Substitutions in a nanobody against a DUF4160 protein

The target was a DUF4160 domain-containing protein from the Terrabacteria group: MPELCRFNGLIIRMFFDDVKRHYKPHVHVIYNKYKATIALDGEVLSGKLPAKEMKRVLAWITLREDELYEAWTKAVRKEDFGKINP

The starting nanobody, numbered sequentially rather than by an antibody scheme: QVQLQESGGGLVQAGGSLRLSCVASGRIYSRDVMVWFRQAPGKERKFVAAIVFDAARYAESVKGRFTISRDNAKNTVHLQMNSLKPEDTAVYYCHSEDMRTKAKYWGKGTQVTVSS

Computed backbone of the complex, before any changes:
Amino acid sequence: MPELCRFNGLIIRMFFDDVKRHYKPHVHVIYNKYKATIALDGEVLSGKLPAKEMKRVLAWITLREDELYEAWTKAVRKEDFGKINP
Amino acid sequence: QVQLQESGGGLVQAGGSLRLSCVASGRIYSRDVMVWFRQAPGKERKFVAAIVFDAARYAESVKGRFTISRDNAKNTVHLQMNSLKPEDTAVYYCHSEDMRTKAKYWGKGTQVTVSS
Repeated sequence: MPELCRFNGLIIRMFFDDVKRHYKPHVHVIYNKYKATIALDGEVLSGKLPAKEMKRVLAWITLREDELYEAWTKAVRKEDFGKINP
Repeated sequence: QVQLQESGGGLVQAGGSLRLSCVASGRIYSRDVMVWFRQAPGKERKFVAAIVFDAARYAESVKGRFTISRDNAKNTVHLQMNSLKPEDTAVYYCHSEDMRTKAKYWGKGTQVTVSS
């Protein structure tokens, strides 16, 4: 699973998932036992995170919006994409 | 406000092709999600295809047969439907999600009927 970023115990990965039918660009987030799928517009598509971690992820998504859309395009095309800063 | 208008539906024999178009009356951006859904009589509306920039995704039932594309200069999204089957019979809806405002828009739909 390609990892985009890791900070404050959060692990953020990007891959498209035909099984879930999440058609919007999104990331997969892991924090301890919690998992969430979050669209790049901030909508929580599935799962949950503790409130503090959710705020951190949403702020990071806003900060790195352009890089995340570029990574999504590459992921859908099955091209390599790099990591994104915290 | 964005208004979406679908066109290109009709009656076609199995194995045939149709090209659907969706024209937006307001500005849509490359990062916005453009989606085709379809709804057969008495069934729930189902995902068909989506595109963001030029990255396209498809429902498994249409992969290899349908192609979604967009023309940003004309605010238009297309769905090329090849090798049509009777089970593709449905009203096809264009859907837009504005990634900045989170506004969601739906067209009125266009009927596609595939006869055996």

All structures and outcomes here were computed predictions, not laboratory measurements.

Trial 1. D54L was predicted to be neutral. The binder's Asp54, in CDR2, had formed a salt bridge with the target's Arg77, which leucine only grazed. That charge pair therefore seemed dispensable, and the starting sequence remained the working design.

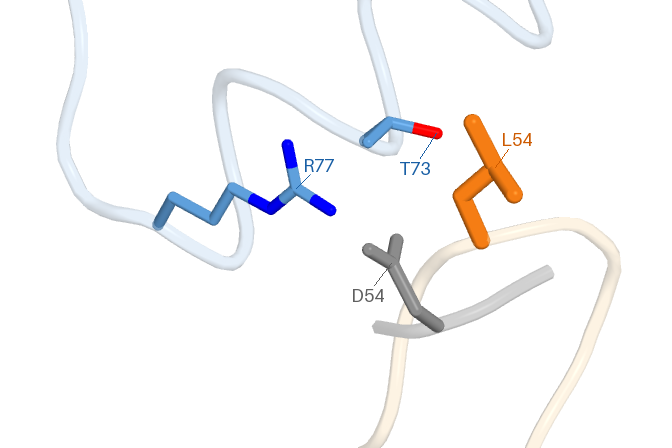
D54L beside Thr73 and Arg77, with the old side chain gray, the new one orange and the target's residues blue. In every panel, a dashed line is a polar contact in that particular model; the text counts only contacts that most of the models share.

Trial 2. With K102R, predicted affinity rose. In CDR3, lysine had scarcely reached the target's Asp41. Arginine lay against Asp41, Gly42 and Glu43 and hydrogen-bonded to the backbone of the first two. Its broad guanidinium group, rich in hydrogen-bond donors, probably suited this acidic loop. The substitution was kept.

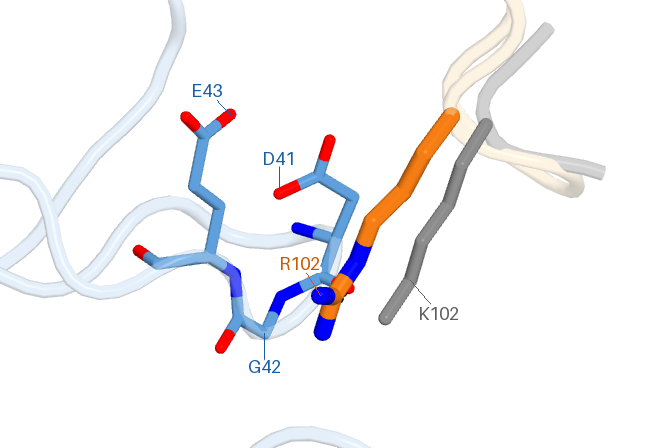
K102R with the target's Asp41, Gly42 and Glu43.

Trial 3. V33D was predicted to be strongly deleterious. Val33, in CDR1, had rested against the target's Tyr23 and Lys24, and with aspartate no reliable binding pose emerged. Burying a carboxylate probably cost more than the nearby lysine could repay.

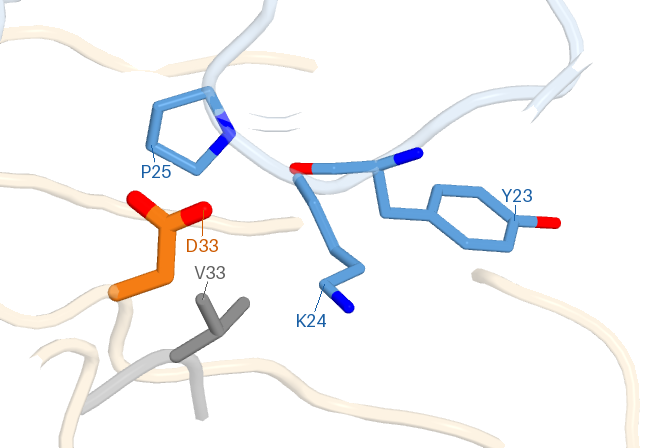
V33D with the target's Tyr23, Lys24 and Pro25.

Trial 4. The E97R/M99I variant was predicted to bind far more weakly and could not be placed with confidence. In CDR3, Glu97 had hydrogen-bonded to the target's Tyr23 and paired with Lys24, while Met99 touched Lys24, Leu40 and Asp41. Arginine might have complemented the nearby Asp41 and Glu43, but would also have faced the positive Lys24. Either that repulsion or the stiffer, branched isoleucine could have been responsible.

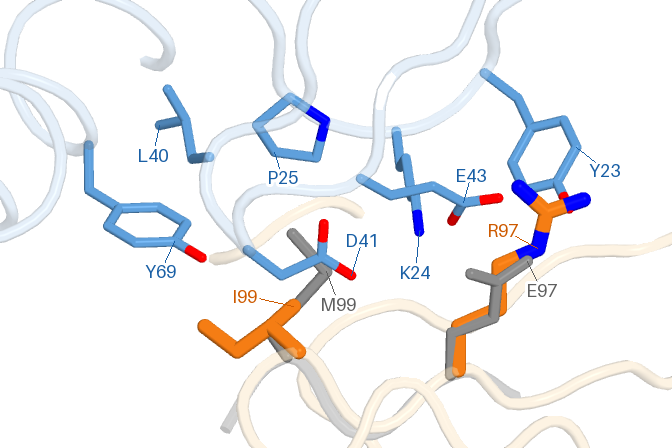
E97R/M99I laid onto the earlier pose, with target residues including Tyr23, Lys24, Leu40 and Asp41.

Trial 5. Predicted affinity fell sharply with V52L. The binder's Val52, in CDR2, had fitted against the target's Pro25 and Tyr69, and the leucine variant found no convincing pose. Both side chains are hydrophobic, so the likely difficulty was leucine's extra length and different branching in a tight space.

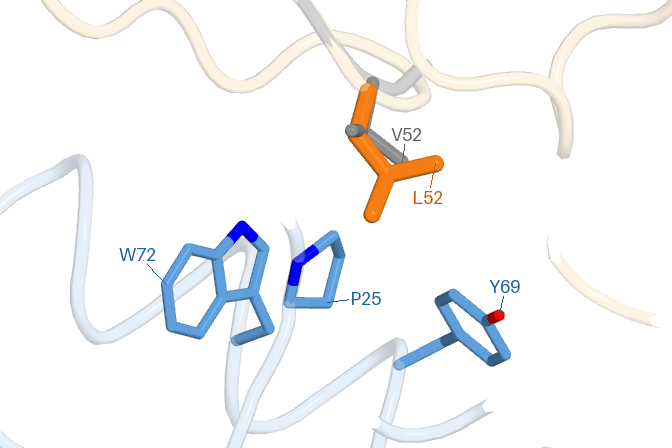
V52L laid onto the earlier pose, with the target's Pro25, Tyr69 and Trp72.

Trial 6. D54N/M99L was predicted to be strongly deleterious, leaving the binding mode uncertain. It removed the charge that paired with the target's Arg77 and the methionine that touched Lys24, Leu40 and Asp41. Since trial 1 had tolerated losing that charge, suspicion fell on position 99, where a slender, flexible chain may have fitted best, although M99L was not tested alone.

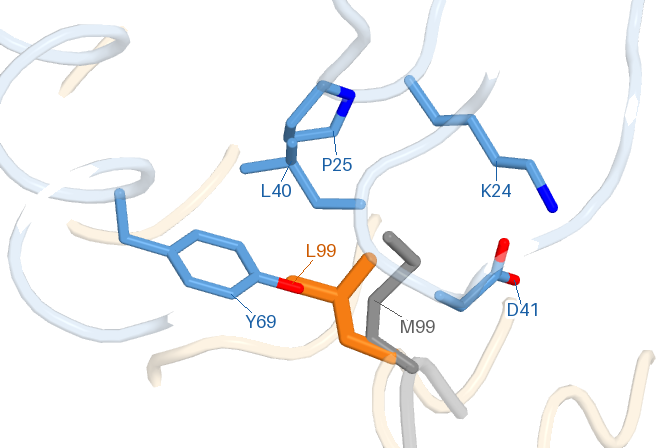
M99L laid onto the earlier pose, with target residues including Lys24, Leu40 and Asp41.

Trial 7. R57I/D98N was predicted to bind more tightly and entered the working design. In CDR2, Arg57 had touched the target's Phe16, Val19, Trp72 and Val76 and hydrogen-bonded to the His22 backbone. Isoleucine kept only Phe16 and Val76 but added Tyr23, and a nonpolar side chain plausibly suited these hydrophobic neighbors. Position 98, in CDR3, made no lasting contact before or after, but an indirect contribution could not be excluded.

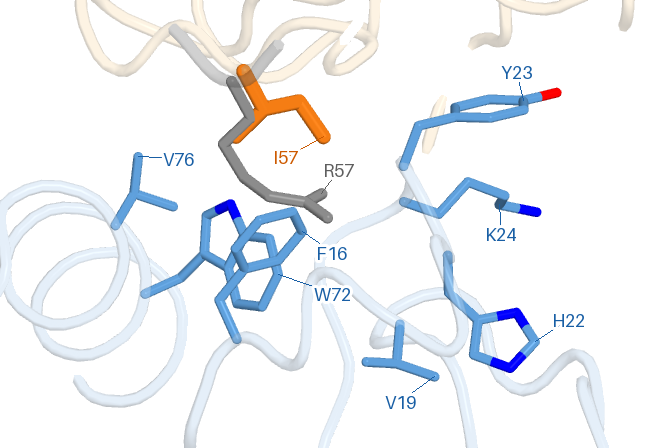
R57I with target residues including Phe16, His22, Tyr23 and Val76.

Trial 8. R31D/R102S lowered predicted affinity greatly, and no dependable pose remained. Arg31, in CDR1, had formed salt bridges with the target's Glu65 and Asp66 and leaned on Tyr69, so aspartate would have turned attraction into repulsion. Serine also shortened the side chain lying over Asp41 and Gly42. This trial alone could not separate the two effects.

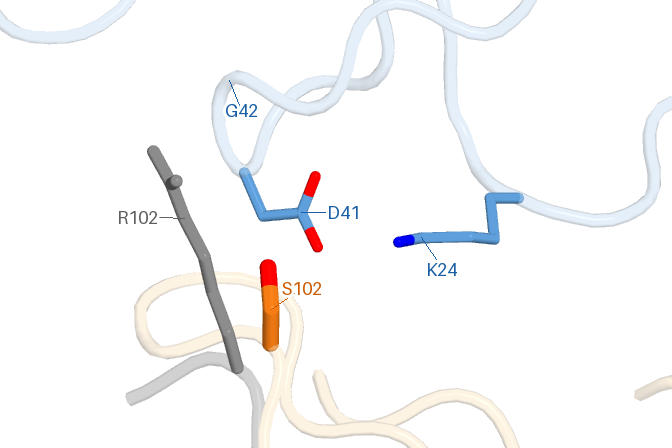
R102S laid onto the earlier pose, with the target's Lys24, Asp41 and Gly42.

Trial 9. V52T/F53L was predicted to be beneficial, and both CDR2 substitutions were carried forward. Valine had by then touched only the target's Pro25, whereas threonine, nearly identical in shape, touched Pro25 and Tyr69. Leucine preserved phenylalanine's contact with Tyr69 and added Thr73. The pair may have sat more snugly against this helix, though neither could be credited individually.

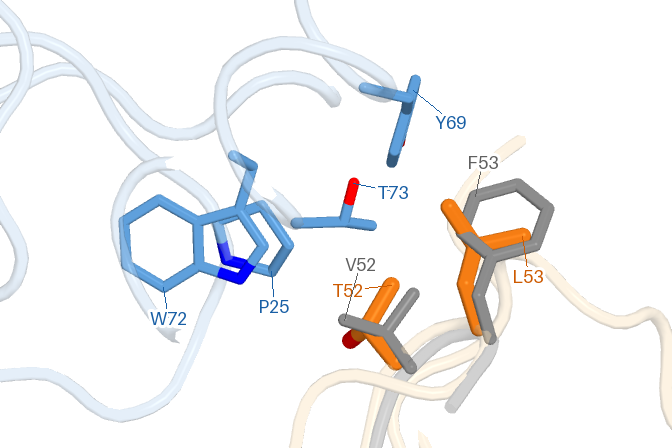
V52T/F53L with the target's Pro25, Tyr69, Trp72 and Thr73.

Trial 10. With V35K, the nanobody was predicted to bind much more weakly and lacked a credible pose. Val35, in CDR1, had been one of several nonpolar binder residues around the target's Tyr23. A long, charged lysine probably crowded the ring and was costly to bury.

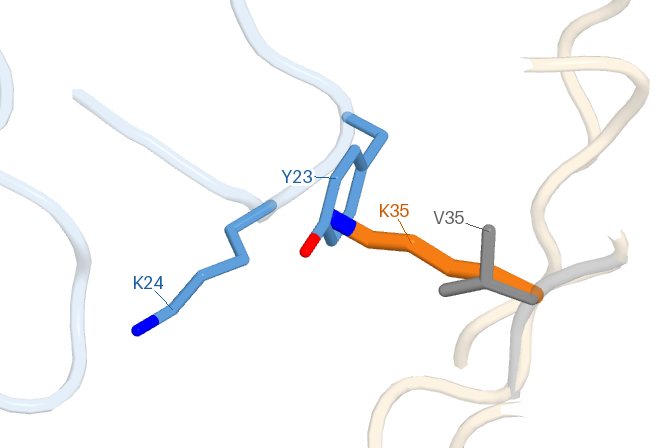
V35K laid onto the earlier pose, with the target's Tyr23 and Lys24.

Trial 11. Y58N left predicted affinity essentially unchanged and was not kept. Neither tyrosine nor asparagine at this CDR2 position made steady contact with the target, which probably explained why losing the ring mattered so little.

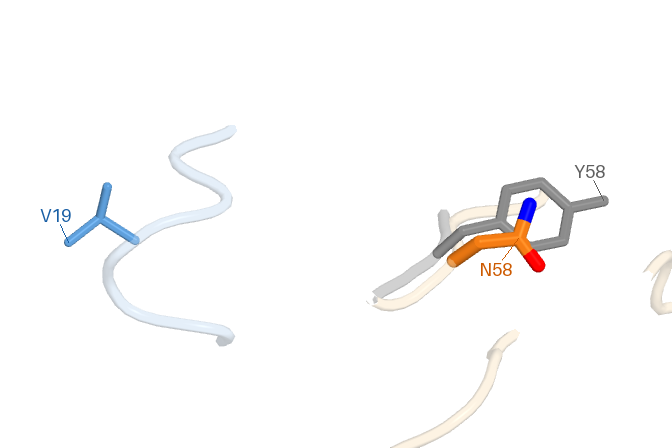
Y58N with the target's Val19.

Trial 12. Predicted affinity dropped steeply for R31K/V33D, with no trustworthy pose. Lysine preserved the positive charge facing the target's Glu65 and Asp66, but aspartate again replaced the valine against Tyr23 and Lys24. V33D had been enough for such a loss in trial 3, so little could be learned about lysine.

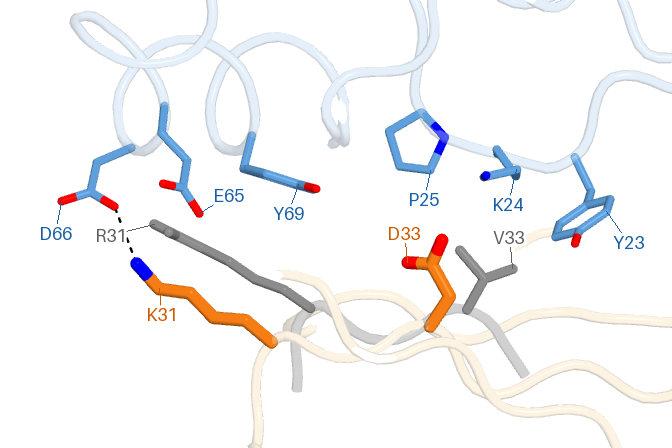
R31K/V33D with target residues including Tyr23, Lys24, Glu65 and Asp66.

Trial 13. On its own, R102S was predicted to be neutral, and the working design kept arginine. Serine gave up the packing against the target's Asp41 and Gly42 but still hydrogen-bonded to Asp41. That bond, which the original lysine lacked, may have mattered more than charge. The result also pointed to R31D as the main problem in trial 8, though the background had since changed.

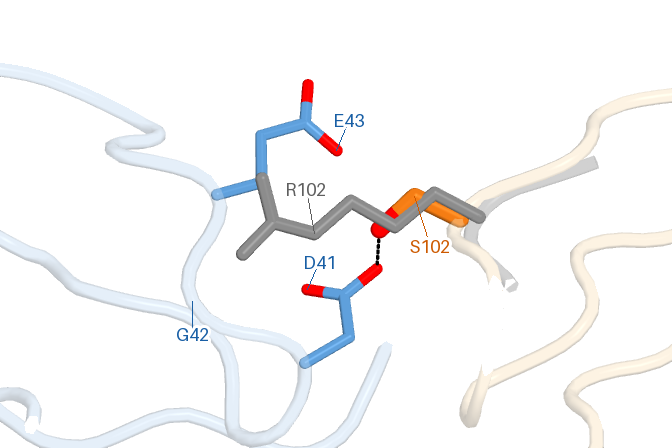
R102S with the target's Asp41, Gly42 and Glu43.

Trial 14. A55V/E97W was predicted to bind more weakly, in a shifted pose. Position 55, in CDR2, moved from the target's Thr73 and Val76 to Phe16. Tryptophan touched Lys24, Pro25, Asp41 and Tyr69 but lost glutamate's hydrogen bond to Tyr23 and salt bridge to Lys24. The binder's Arg31 also traded Glu65 and Asp66 for Glu70. Added bulk at either position may have displaced the nanobody.

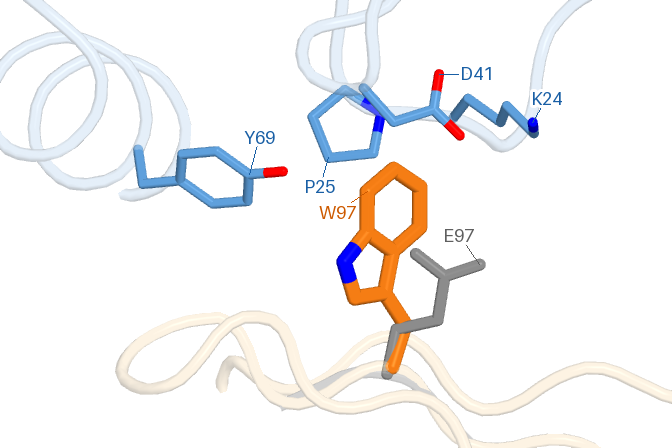
E97W with the target's Lys24, Pro25, Asp41 and Tyr69, the old binder laid onto the new pose.

Trial 15. R31Y/V33N was predicted to be highly deleterious, and the nanobody docked differently. Tyrosine lay against the target's Thr73 and Arg77, away from arginine's acidic partners, Glu65 and Asp66. Asparagine exchanged valine's packing on Tyr23 and Lys24 for a hydrogen bond to the Tyr23 backbone. The new contacts apparently could not replace the old.

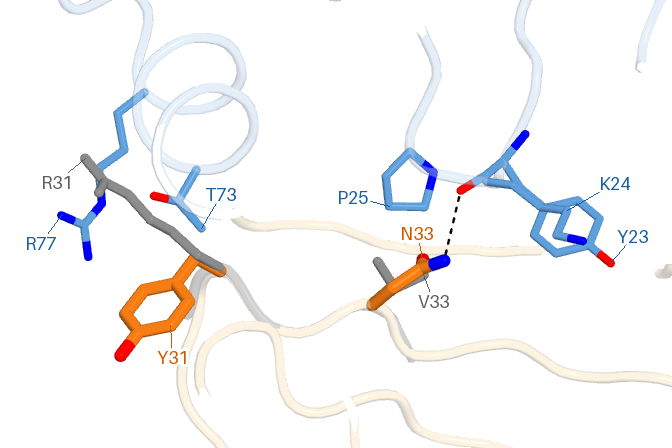
R31Y/V33N with target residues including Tyr23, Thr73 and Arg77, the old binder laid onto the new pose.

Trial 16. A56P/Y58T made no appreciable difference to predicted affinity and was not adopted. In CDR2, proline merely brushed the target's Val76, as alanine had, and position 58 again made no stable contact. Both seemed peripheral to the interface.

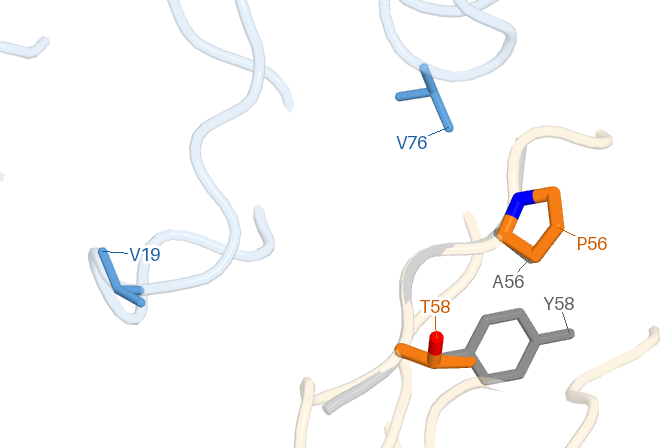
A56P/Y58T with the target's Val19 and Val76.

The best design came from trial 9 and carried V52T/F53L/R57I/D98N/K102R. It had a confidently modelled interface and was predicted to bind far more tightly than the starting nanobody.

Its sequence was: QVQLQESGGGLVQAGGSLRLSCVASGRIYSRDVMVWFRQAPGKERKFVAAITLDAAIYAESVKGRFTISRDNAKNTVHLQMNSLKPEDTAVYYCHSENMRTRAKYWGKGTQVTVSS

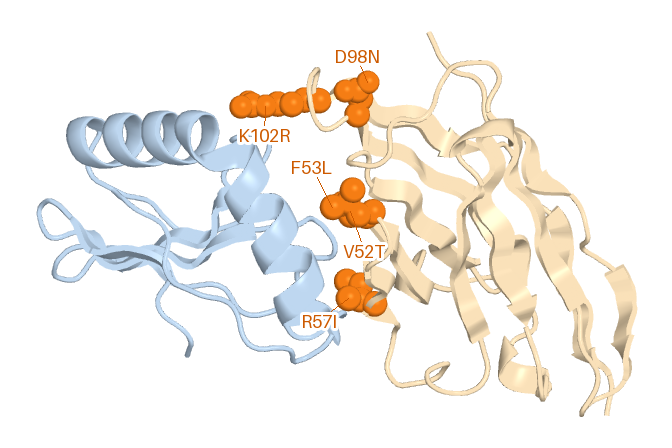
The final complex, with the target pale blue, the binder pale orange and the side chains that differ from the start as orange spheres.

Overall, the predictions favored a nonpolar cradle for the target's Tyr23, built from the binder's Val33, Val35, Ala50 and Ile57 and the framework's Phe37 and Phe47. Against the helix bearing Tyr69, Thr73 and Val76, they favored a compact, branched residue at 52, with leucine at 53 and alanine at 55. Around this core, they favored Arg31 facing the target's Glu65 and Asp66, Glu97 engaging Tyr23 and Lys24, flexible Met99 against Lys24, Leu40 and Asp41, and a hydrogen-bonding side chain at 102 for Asp41. Binder positions 54, 56 and 58 tolerated the changes seen in neutral trials.

The clearest things to avoid, by these predictions, were aspartate at 33, lysine at 35 and leucine at 52. Removing the positive charge at 31 or replacing Glu97 or Met99 also looked risky, although that evidence came only from paired substitutions.